User: How does this starting design, a 67-residue minibinder, sit on its target, the DUF3168 domain-containing protein from Porphyromonas crevioricanis?

Starting design: MEVDDREELAIIIRILRRMIRILARKIRRERARNKNGRSKRAKARRKLYRELLRIYRRAIKQYRAMQ

Target: MIDAIIKDIIKQLRAVKELKYIADDWGQVDRDEDSPARYPLRYPAVLITPELGEVSLQANKDFIRERVSFTLRLFDAPSTSATASAPGRHADASLQVYFLKSAITKAMQQIGLSYKGFRRAPRIDGLREIDLLFECSISE

This is the structural model for those sequences.
Amino acid sequence: MIDAIIKDIIKQLRAVKELKYIADDWGQVDRDEDSPARYPLRYPAVLITPELGEVSLQANKDFIRERVSFTLRLFDAPSTSATASAPGRHADASLQVYFLKSAITKAMQQIGLSYKGFRRAPRIDGLREIDLLFECSISE
Amino acid sequence: MEVDDREELAIIIRILRRMIRILARKIRRERARNKNGRSKRAKARRKLYRELLRIYRRAIKQYRAMQ
Repeated sequence: MIDAIIKDIIKQLRAVKELKYIADDWGQVDRDEDSPARYPLRYPAVLITPELGEVSLQANKDFIRERVSFTLRLFDAPSTSATASAPGRHADASLQVYFLKSAITKAMQQIGLSYKGFRRAPRIDGLREIDLLFECSISE
Repeated sequence: MEVDDREELAIIIRILRRMIRILARKIRRERARNKNGRSKRAKARRKLYRELLRIYRRAIKQYRAMQ
């Protein structure tokens, strides 16, 4: 059932050791431009956002079901400690969020979620945000 | 390293509540549009809504029973 899927998402995210904060999305990083403070989080962080899409009727099928999706919002704080001495080290620092994206994607696929892609979400507060989109079917 | 089972359950409860709110809004929109002939989609949505409420109420009961 859906509560078991949510629990499995949390367990798989906890296995990604680099993640410092894992929670549901209740707006802890979303402030309007007039809000002076964010909730103090440790980064990298992942927030779990459920979404419900339109029910699809598949051809040759006699049933309709609500599509459930999870957007995993991956946040990383930029590092200012990069050095110019080693191109590989600089590349590793600039690629950390994509290594996390790959690890999270693999972890979600291991519990049967379908990876649907990602998007960069622009922010005004200097955090890097990548939204990872996953889909599952709810059994009737 | 170790996350409190109560904290994990709180995360699950809040996600379920958000899903319930999304479905409630969809059901209200469907009724406002007077879609009497859309029974298969409407039935599936209401069935999921009732299932989520049942799961949510069970999770709340479990959460209240934890120290």

Expert: All structures and binding effects here are computed estimates, untested by experiment. The binder's first helix lays Ile11, Ile15, Met19 and Leu23 along a hydrophobic stretch that includes target Ile10, Ile6, Pro50 and Leu52. Binder Glu8 and Arg14 form salt bridges with target Arg14 and Asp24, respectively. The second helix reaches target Ile2, Ile64 and Glu66.

User: Taking the best design so far as the template, how would the binder replacement Ile11Lys change the interaction?

Expert: It is predicted to weaken it greatly. Binder Ile11 rests against target Ile10, Ala23 and Asp24, whereas the lysine variant cannot be placed reliably. A charge probably suits this partly hydrophobic spot poorly.

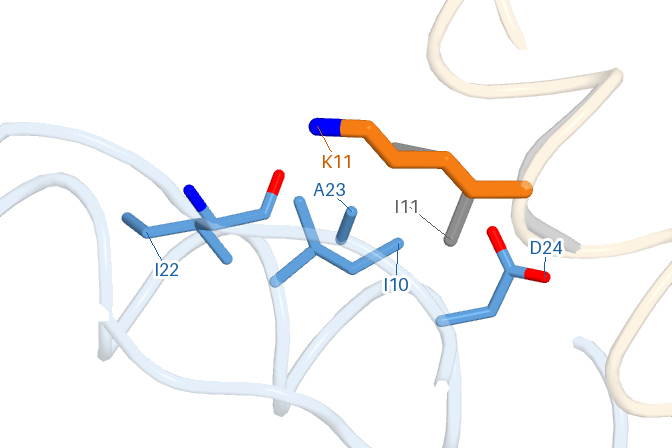
Ile11Lys laid onto the template's pose, with the old side chain gray, the new one orange, and target Ile10, Ile22, Ala23 and Asp24 blue. Throughout, dashed lines are the polar contacts of just the one model drawn; the text goes by what most predictions agree on, which may be fewer bonds.

User: How does Arg18Thr look for binding?

Expert: Unremarkable, with predicted binding about unchanged. Threonine keeps the contact with target Pro50 but loses arginine's hydrogen bond to the target's Asp25 backbone, suggesting that bond contributes little.

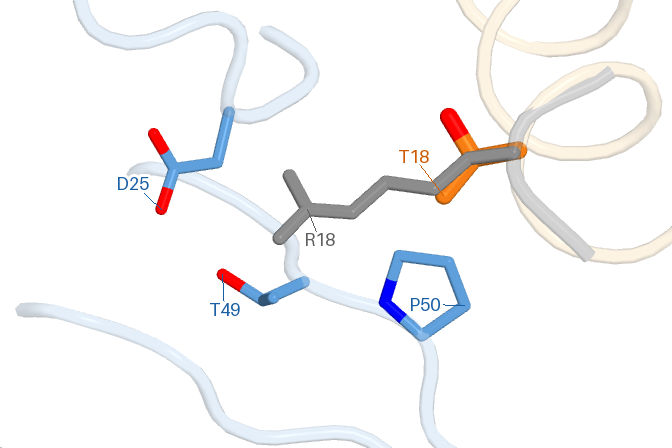
Arg18Thr beside target Asp25, Thr49 and Pro50.

User: How does Ile22Gln + Glu51Met + Ile55Lys fare against the template?

Expert: It fares better in the predictions and becomes the template. The pose shifts, and where binder Ile22 leaned on target Leu52, glutamine's amide hydrogen-bonds to the backbone of target Pro50 and Leu52. Binder position 51 goes from grazing target Met1 to lying against target Ile64. Position 55 leaves target Asp3 for Ile64 and Glu140, bonding to the latter's backbone. Satisfying exposed backbone groups may help, but no replacement can be credited alone.

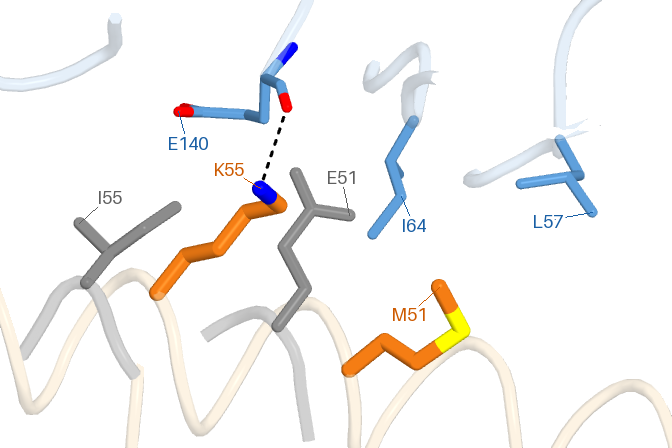
Ile55Lys and Glu51Met near target Leu57, Ile64 and Glu140, with the old binder laid onto the new pose.

User: Is binding worse or better with Met1Leu?

Expert: Neither, by prediction. Binder Met1 touches target Lys20, Tyr21 and Ile22, while leucine finds no lasting partner, so these contacts seem dispensable.

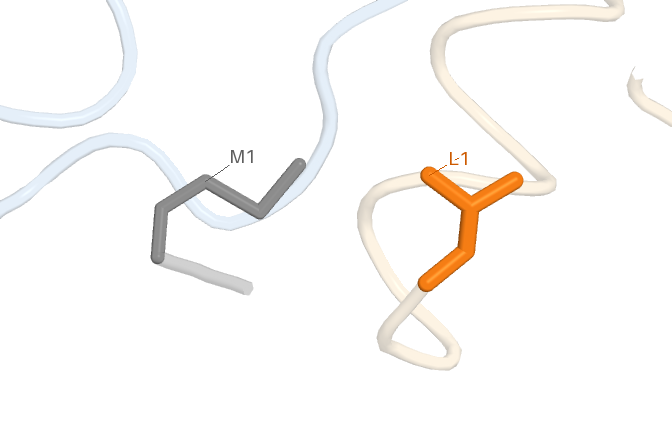
Met1Leu, with the old binder laid onto the new pose and no target residue close enough to draw.

User: How would Val3Thr + Arg18Gln + Leu52Ile change the interaction?

Expert: Little change is expected. Binder Thr3 loses valine's contacts with target Arg14 and Ile22, while Gln18 preserves arginine's. Binder Ile52 keeps target Val55, Ile64 and Glu66 but lets go of target Leu52 and Glu140.

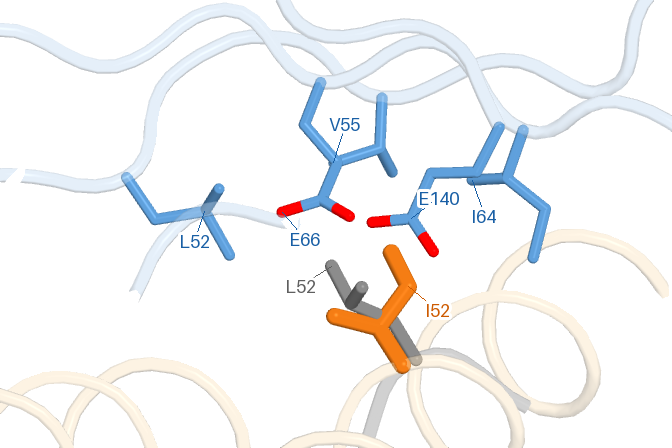
Binder Leu52Ile among target Leu52, Val55, Ile64, Glu66 and Glu140.

User: How does Arg18Leu look?

Expert: Neutral, with modelled binding much the same. Leucine still meets target Pro50 without bonding to Asp25, echoing the threonine trial.

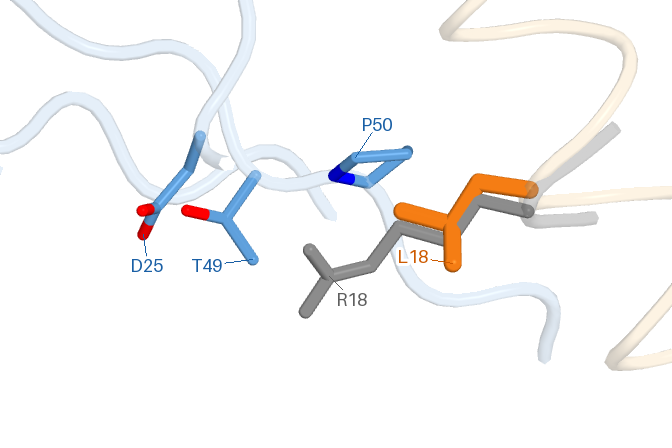
Arg18Leu beside target Asp25, Thr49 and Pro50.

User: How does Met1Phe + Glu8Lys + Leu48Val compare with the template?

Expert: It is predicted to fare far worse. The pose shifts, binder Phe1 and Lys8 have no stable contacts, and position 48 moves from target Val55, Ser56, Leu57 and Ile64 to Trp26. Reversing the charge that paired with target Arg14 is a plausible cause, though this trial doesn't isolate it.

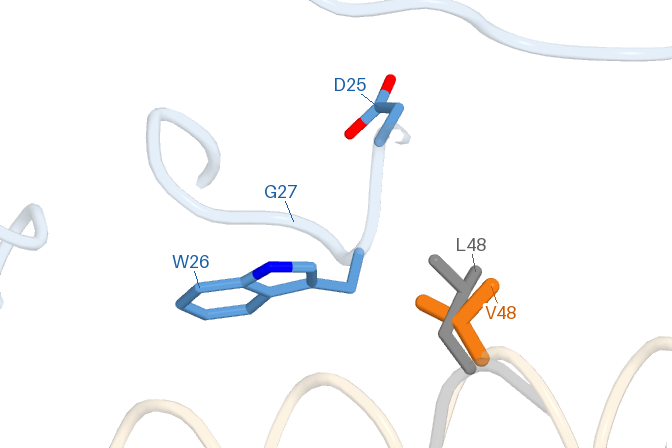
Leu48Val near target Asp25, Trp26 and Gly27, with the old binder laid onto the new pose.

User: Is binding worse or better with Met51Leu?

Expert: Neither; the estimate hardly moves. Methionine lies against target Ile64 and leucine only brushes it, so close packing there appears optional.

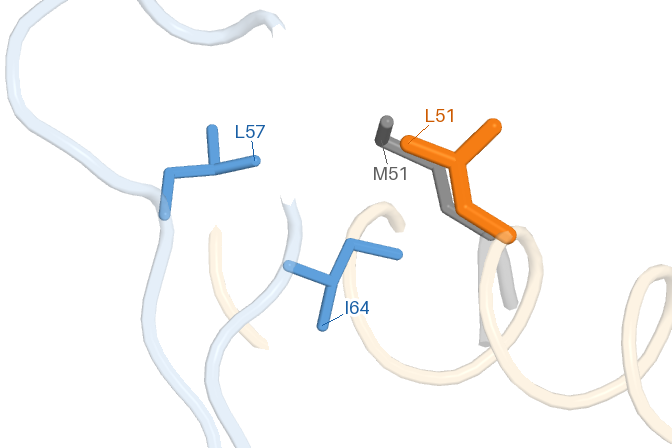
Met51Leu beside target Leu57 and Ile64.

User: What would Tyr63Asn do to the interaction?

Expert: It is expected to weaken it. In the template, binder Tyr63 lies against target Asp3 and Lys7 and hydrogen-bonds to both. Asparagine holds neither, perhaps because it is too short, and the pose shifts.

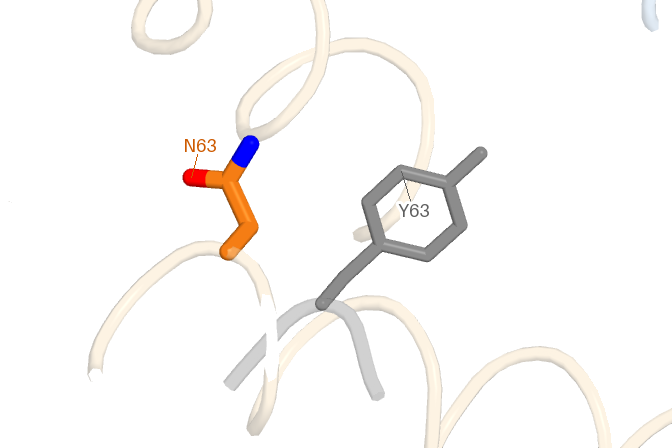
Tyr63Asn, with the old binder laid onto the new pose and no target residue within drawing range.

User: How does Met1Gln + Met19Ser + Leu48Glu look for binding?

Expert: Very poor; predicted binding deteriorates sharply. The binder sits differently, with none of the three new residues engaged. Binder Met19 normally covers target Ile2, Pro50, Leu52 and Val68, a hydrophobic patch that small, polar serine probably cannot fill. The other replacements may share the blame.

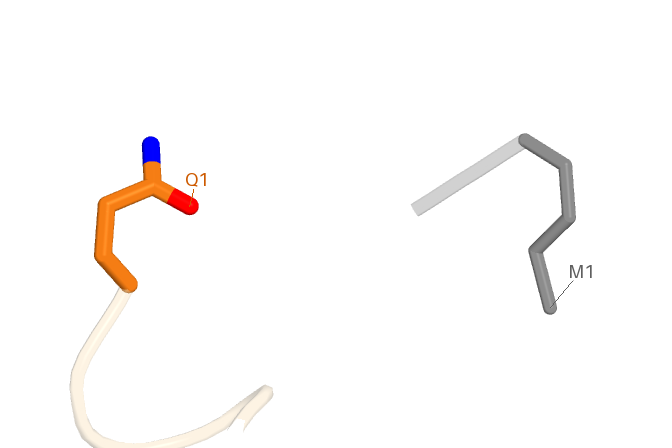
Met1Gln, with the old binder laid onto the new pose and no target residue near enough to show.

User: How does Glu8Gln + Ile12Val + Leu48Tyr fare?

Expert: Far worse in the predictions, with no dependable pose. Glutamine lacks the charge that pairs with target Arg14, valine shortens the side chain against target Lys7, and tyrosine adds bulk near target Val55. Any of these could matter.

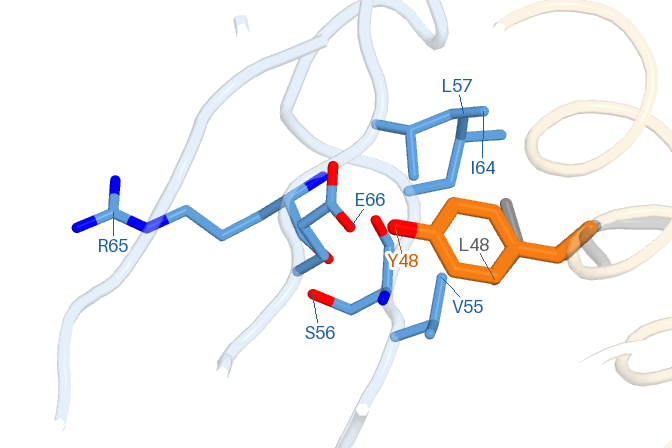
Leu48Tyr laid onto the template's pose, near target Val55, Ser56, Leu57 and Ile64.

User: Is binding worse or better with Leu48Met?

Expert: Neither, as modelled. Methionine, also hydrophobic, retains leucine's contacts with target Val55, Ser56 and Leu57, though not Ile64.

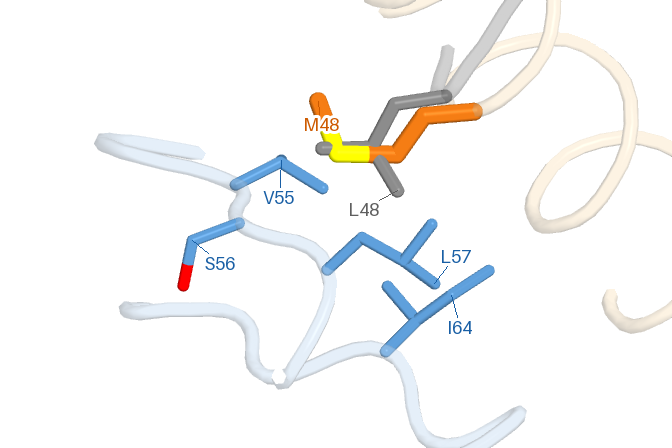
Leu48Met beside target Val55, Ser56, Leu57 and Ile64.

User: How would Leu48Lys change the interaction?

Expert: It isn't expected to change it much. Of leucine's partners, lysine keeps only target Val55, adding a hydrogen bond to its backbone. This site may be open enough to accommodate a long, charged side chain.

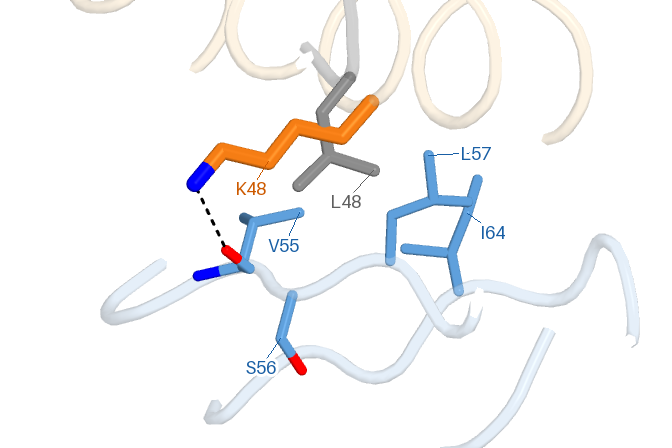
Leu48Lys beside target Val55, Ser56, Leu57 and Ile64.

User: How does Glu8Arg + Ile11Ala + Ile15Met look?

Expert: Poor, with a large predicted loss. The pose changes and all three positions disengage, including binder 15, where isoleucine nestled among target Ile6, Asp24, Ile48 and Pro50. Repulsion from target Arg14 and a poorer hydrophobic fit could both contribute.

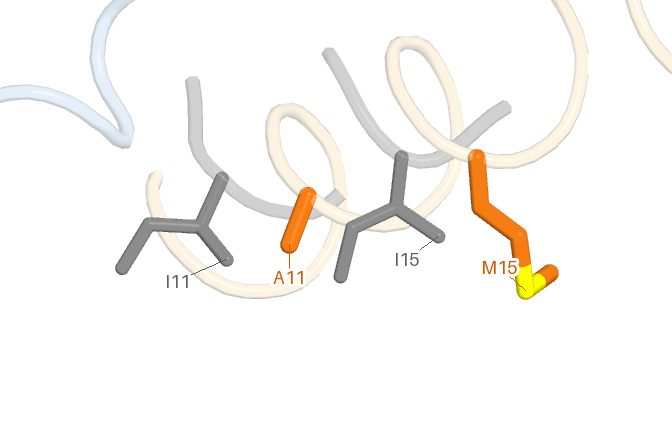
Ile15Met and Ile11Ala, with the old binder laid onto the new pose and no target residue close enough to draw.

User: How does Val3Ala + Ile11Val + Ile12Gln compare with the template?

Expert: Its computed binding is far worse. In a different pose, binder position 3 loses target Arg14 and Ile22, position 11 loses target Ile10, Ala23 and Asp24, and position 12 loses target Lys7. Shrinking one isoleucine while making its neighbor polar may undermine the first helix's binding face.

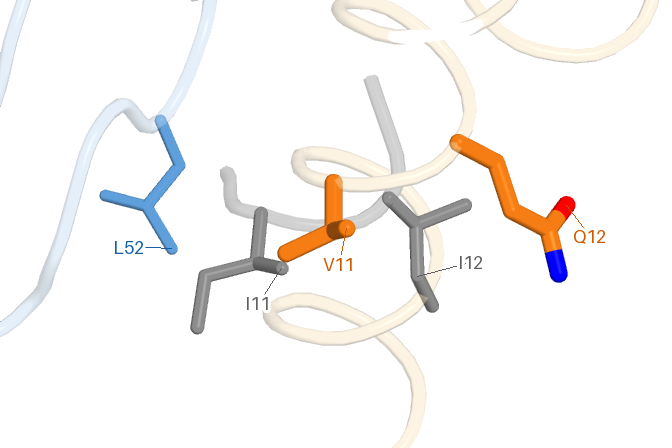
Ile11Val and Ile12Gln with target Leu52, the old binder laid onto the new pose.

User: Is binding worse or better with Leu52Tyr?

Expert: Better, by prediction, and this becomes the template. Binder Leu52 touched target Leu52, Val55, Ile64, Glu66 and Glu140. In a shifted pose, tyrosine lies against target Ile2 and Glu66 and hydrogen-bonds to that glutamate. A ring tipped with a hydroxyl plausibly suits this mixed hydrophobic and acidic surface.

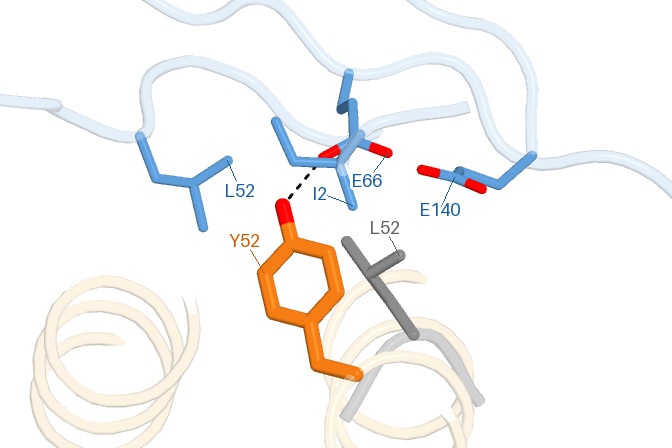
Binder Leu52Tyr near target Ile2, Leu52, Glu66 and Glu140, with the old binder laid onto the new pose.

User: How would Leu23Asn change the interaction?

Expert: It is predicted to weaken it severely. Both side chains touch target Leu52, so the contacts alone don't explain the drop. A polar amide may simply be a poor partner for that leucine.

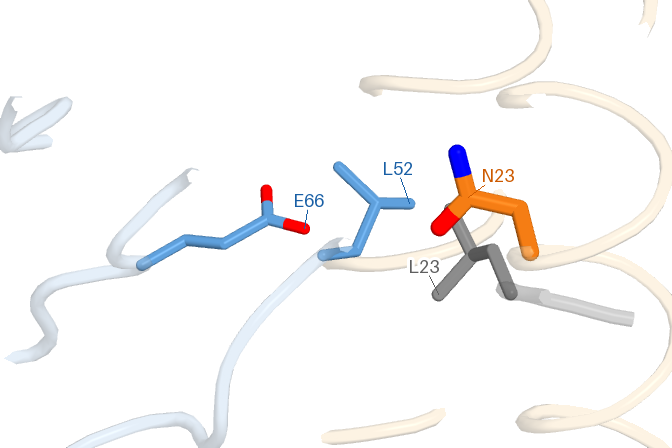
Leu23Asn beside target Leu52 and Glu66.

User: How does Glu2Asp look for binding?

Expert: Unremarkable, with predicted binding about level, so the template stays. Binder Glu2's backbone hydrogen bond to target Lys7 disappears and aspartate finds no regular partner. A new salt bridge from binder Glu7 to target Arg14 may compensate.

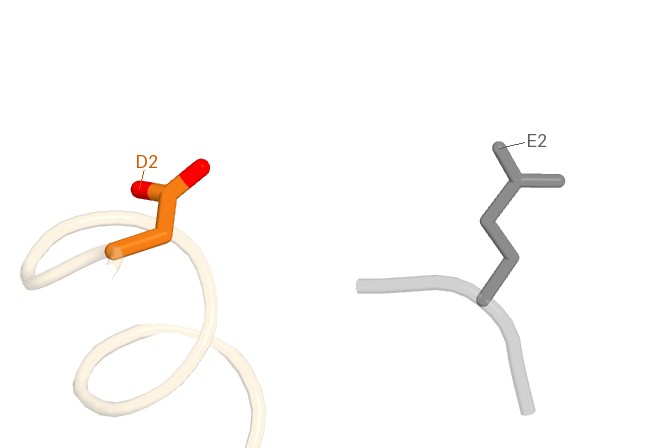
Glu2Asp, with the old binder laid onto the new pose and no target residue within drawing range.

User: Which design is best overall?

Expert: The one carrying Ile22Gln + Glu51Met + Leu52Tyr + Ile55Lys. It is predicted to bind better than the start, with a confidently modelled interface.

Its sequence is: MEVDDREELAIIIRILRRMIRQLARKIRRERARNKNGRSKRAKARRKLYRMYLRKYRRAIKQYRAMQ

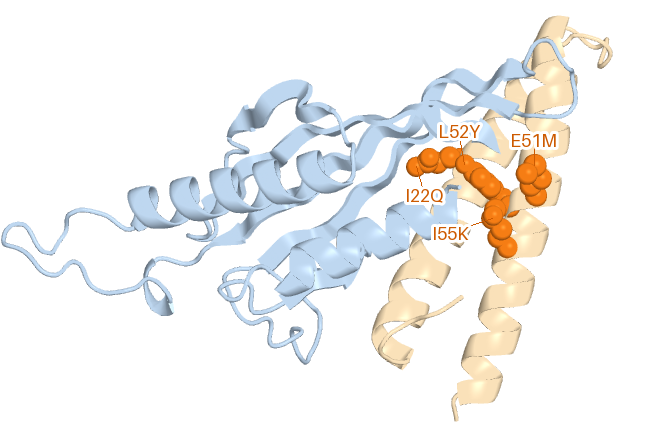
The whole final complex, with the target pale blue, the binder pale orange and side chains that differ from the start as orange spheres.

User: What does this target want from a binder?

Expert: The predictions favor a hydrophobic face on the binder's first helix, made of Ile11, Ile12, Ile15, Met19 and Leu23, with acidic Glu8 facing target Arg14. Single replacements support binder Ile11 and Leu23; the case for the others rests on combined changes.

They also favor tyrosine at binder 52, reaching target Ile2 and Glu66. Binder Gln22, Met51 and Lys55 are favored as a group: in the final pose, glutamine bonds to the target's backbone, methionine touches target Glu140, and lysine pairs with target Asp3 and Glu140. Binder Tyr63 is preferred to asparagine in an earlier template, although it lies outside the final interface.

Binder positions 1, 2, 18, 48 and 51 tolerate the single replacements tried. The predictions argue against lysine at binder 11 or asparagine at 23 and, less directly, against shrinking the hydrophobic face or putting a positive charge at binder 8.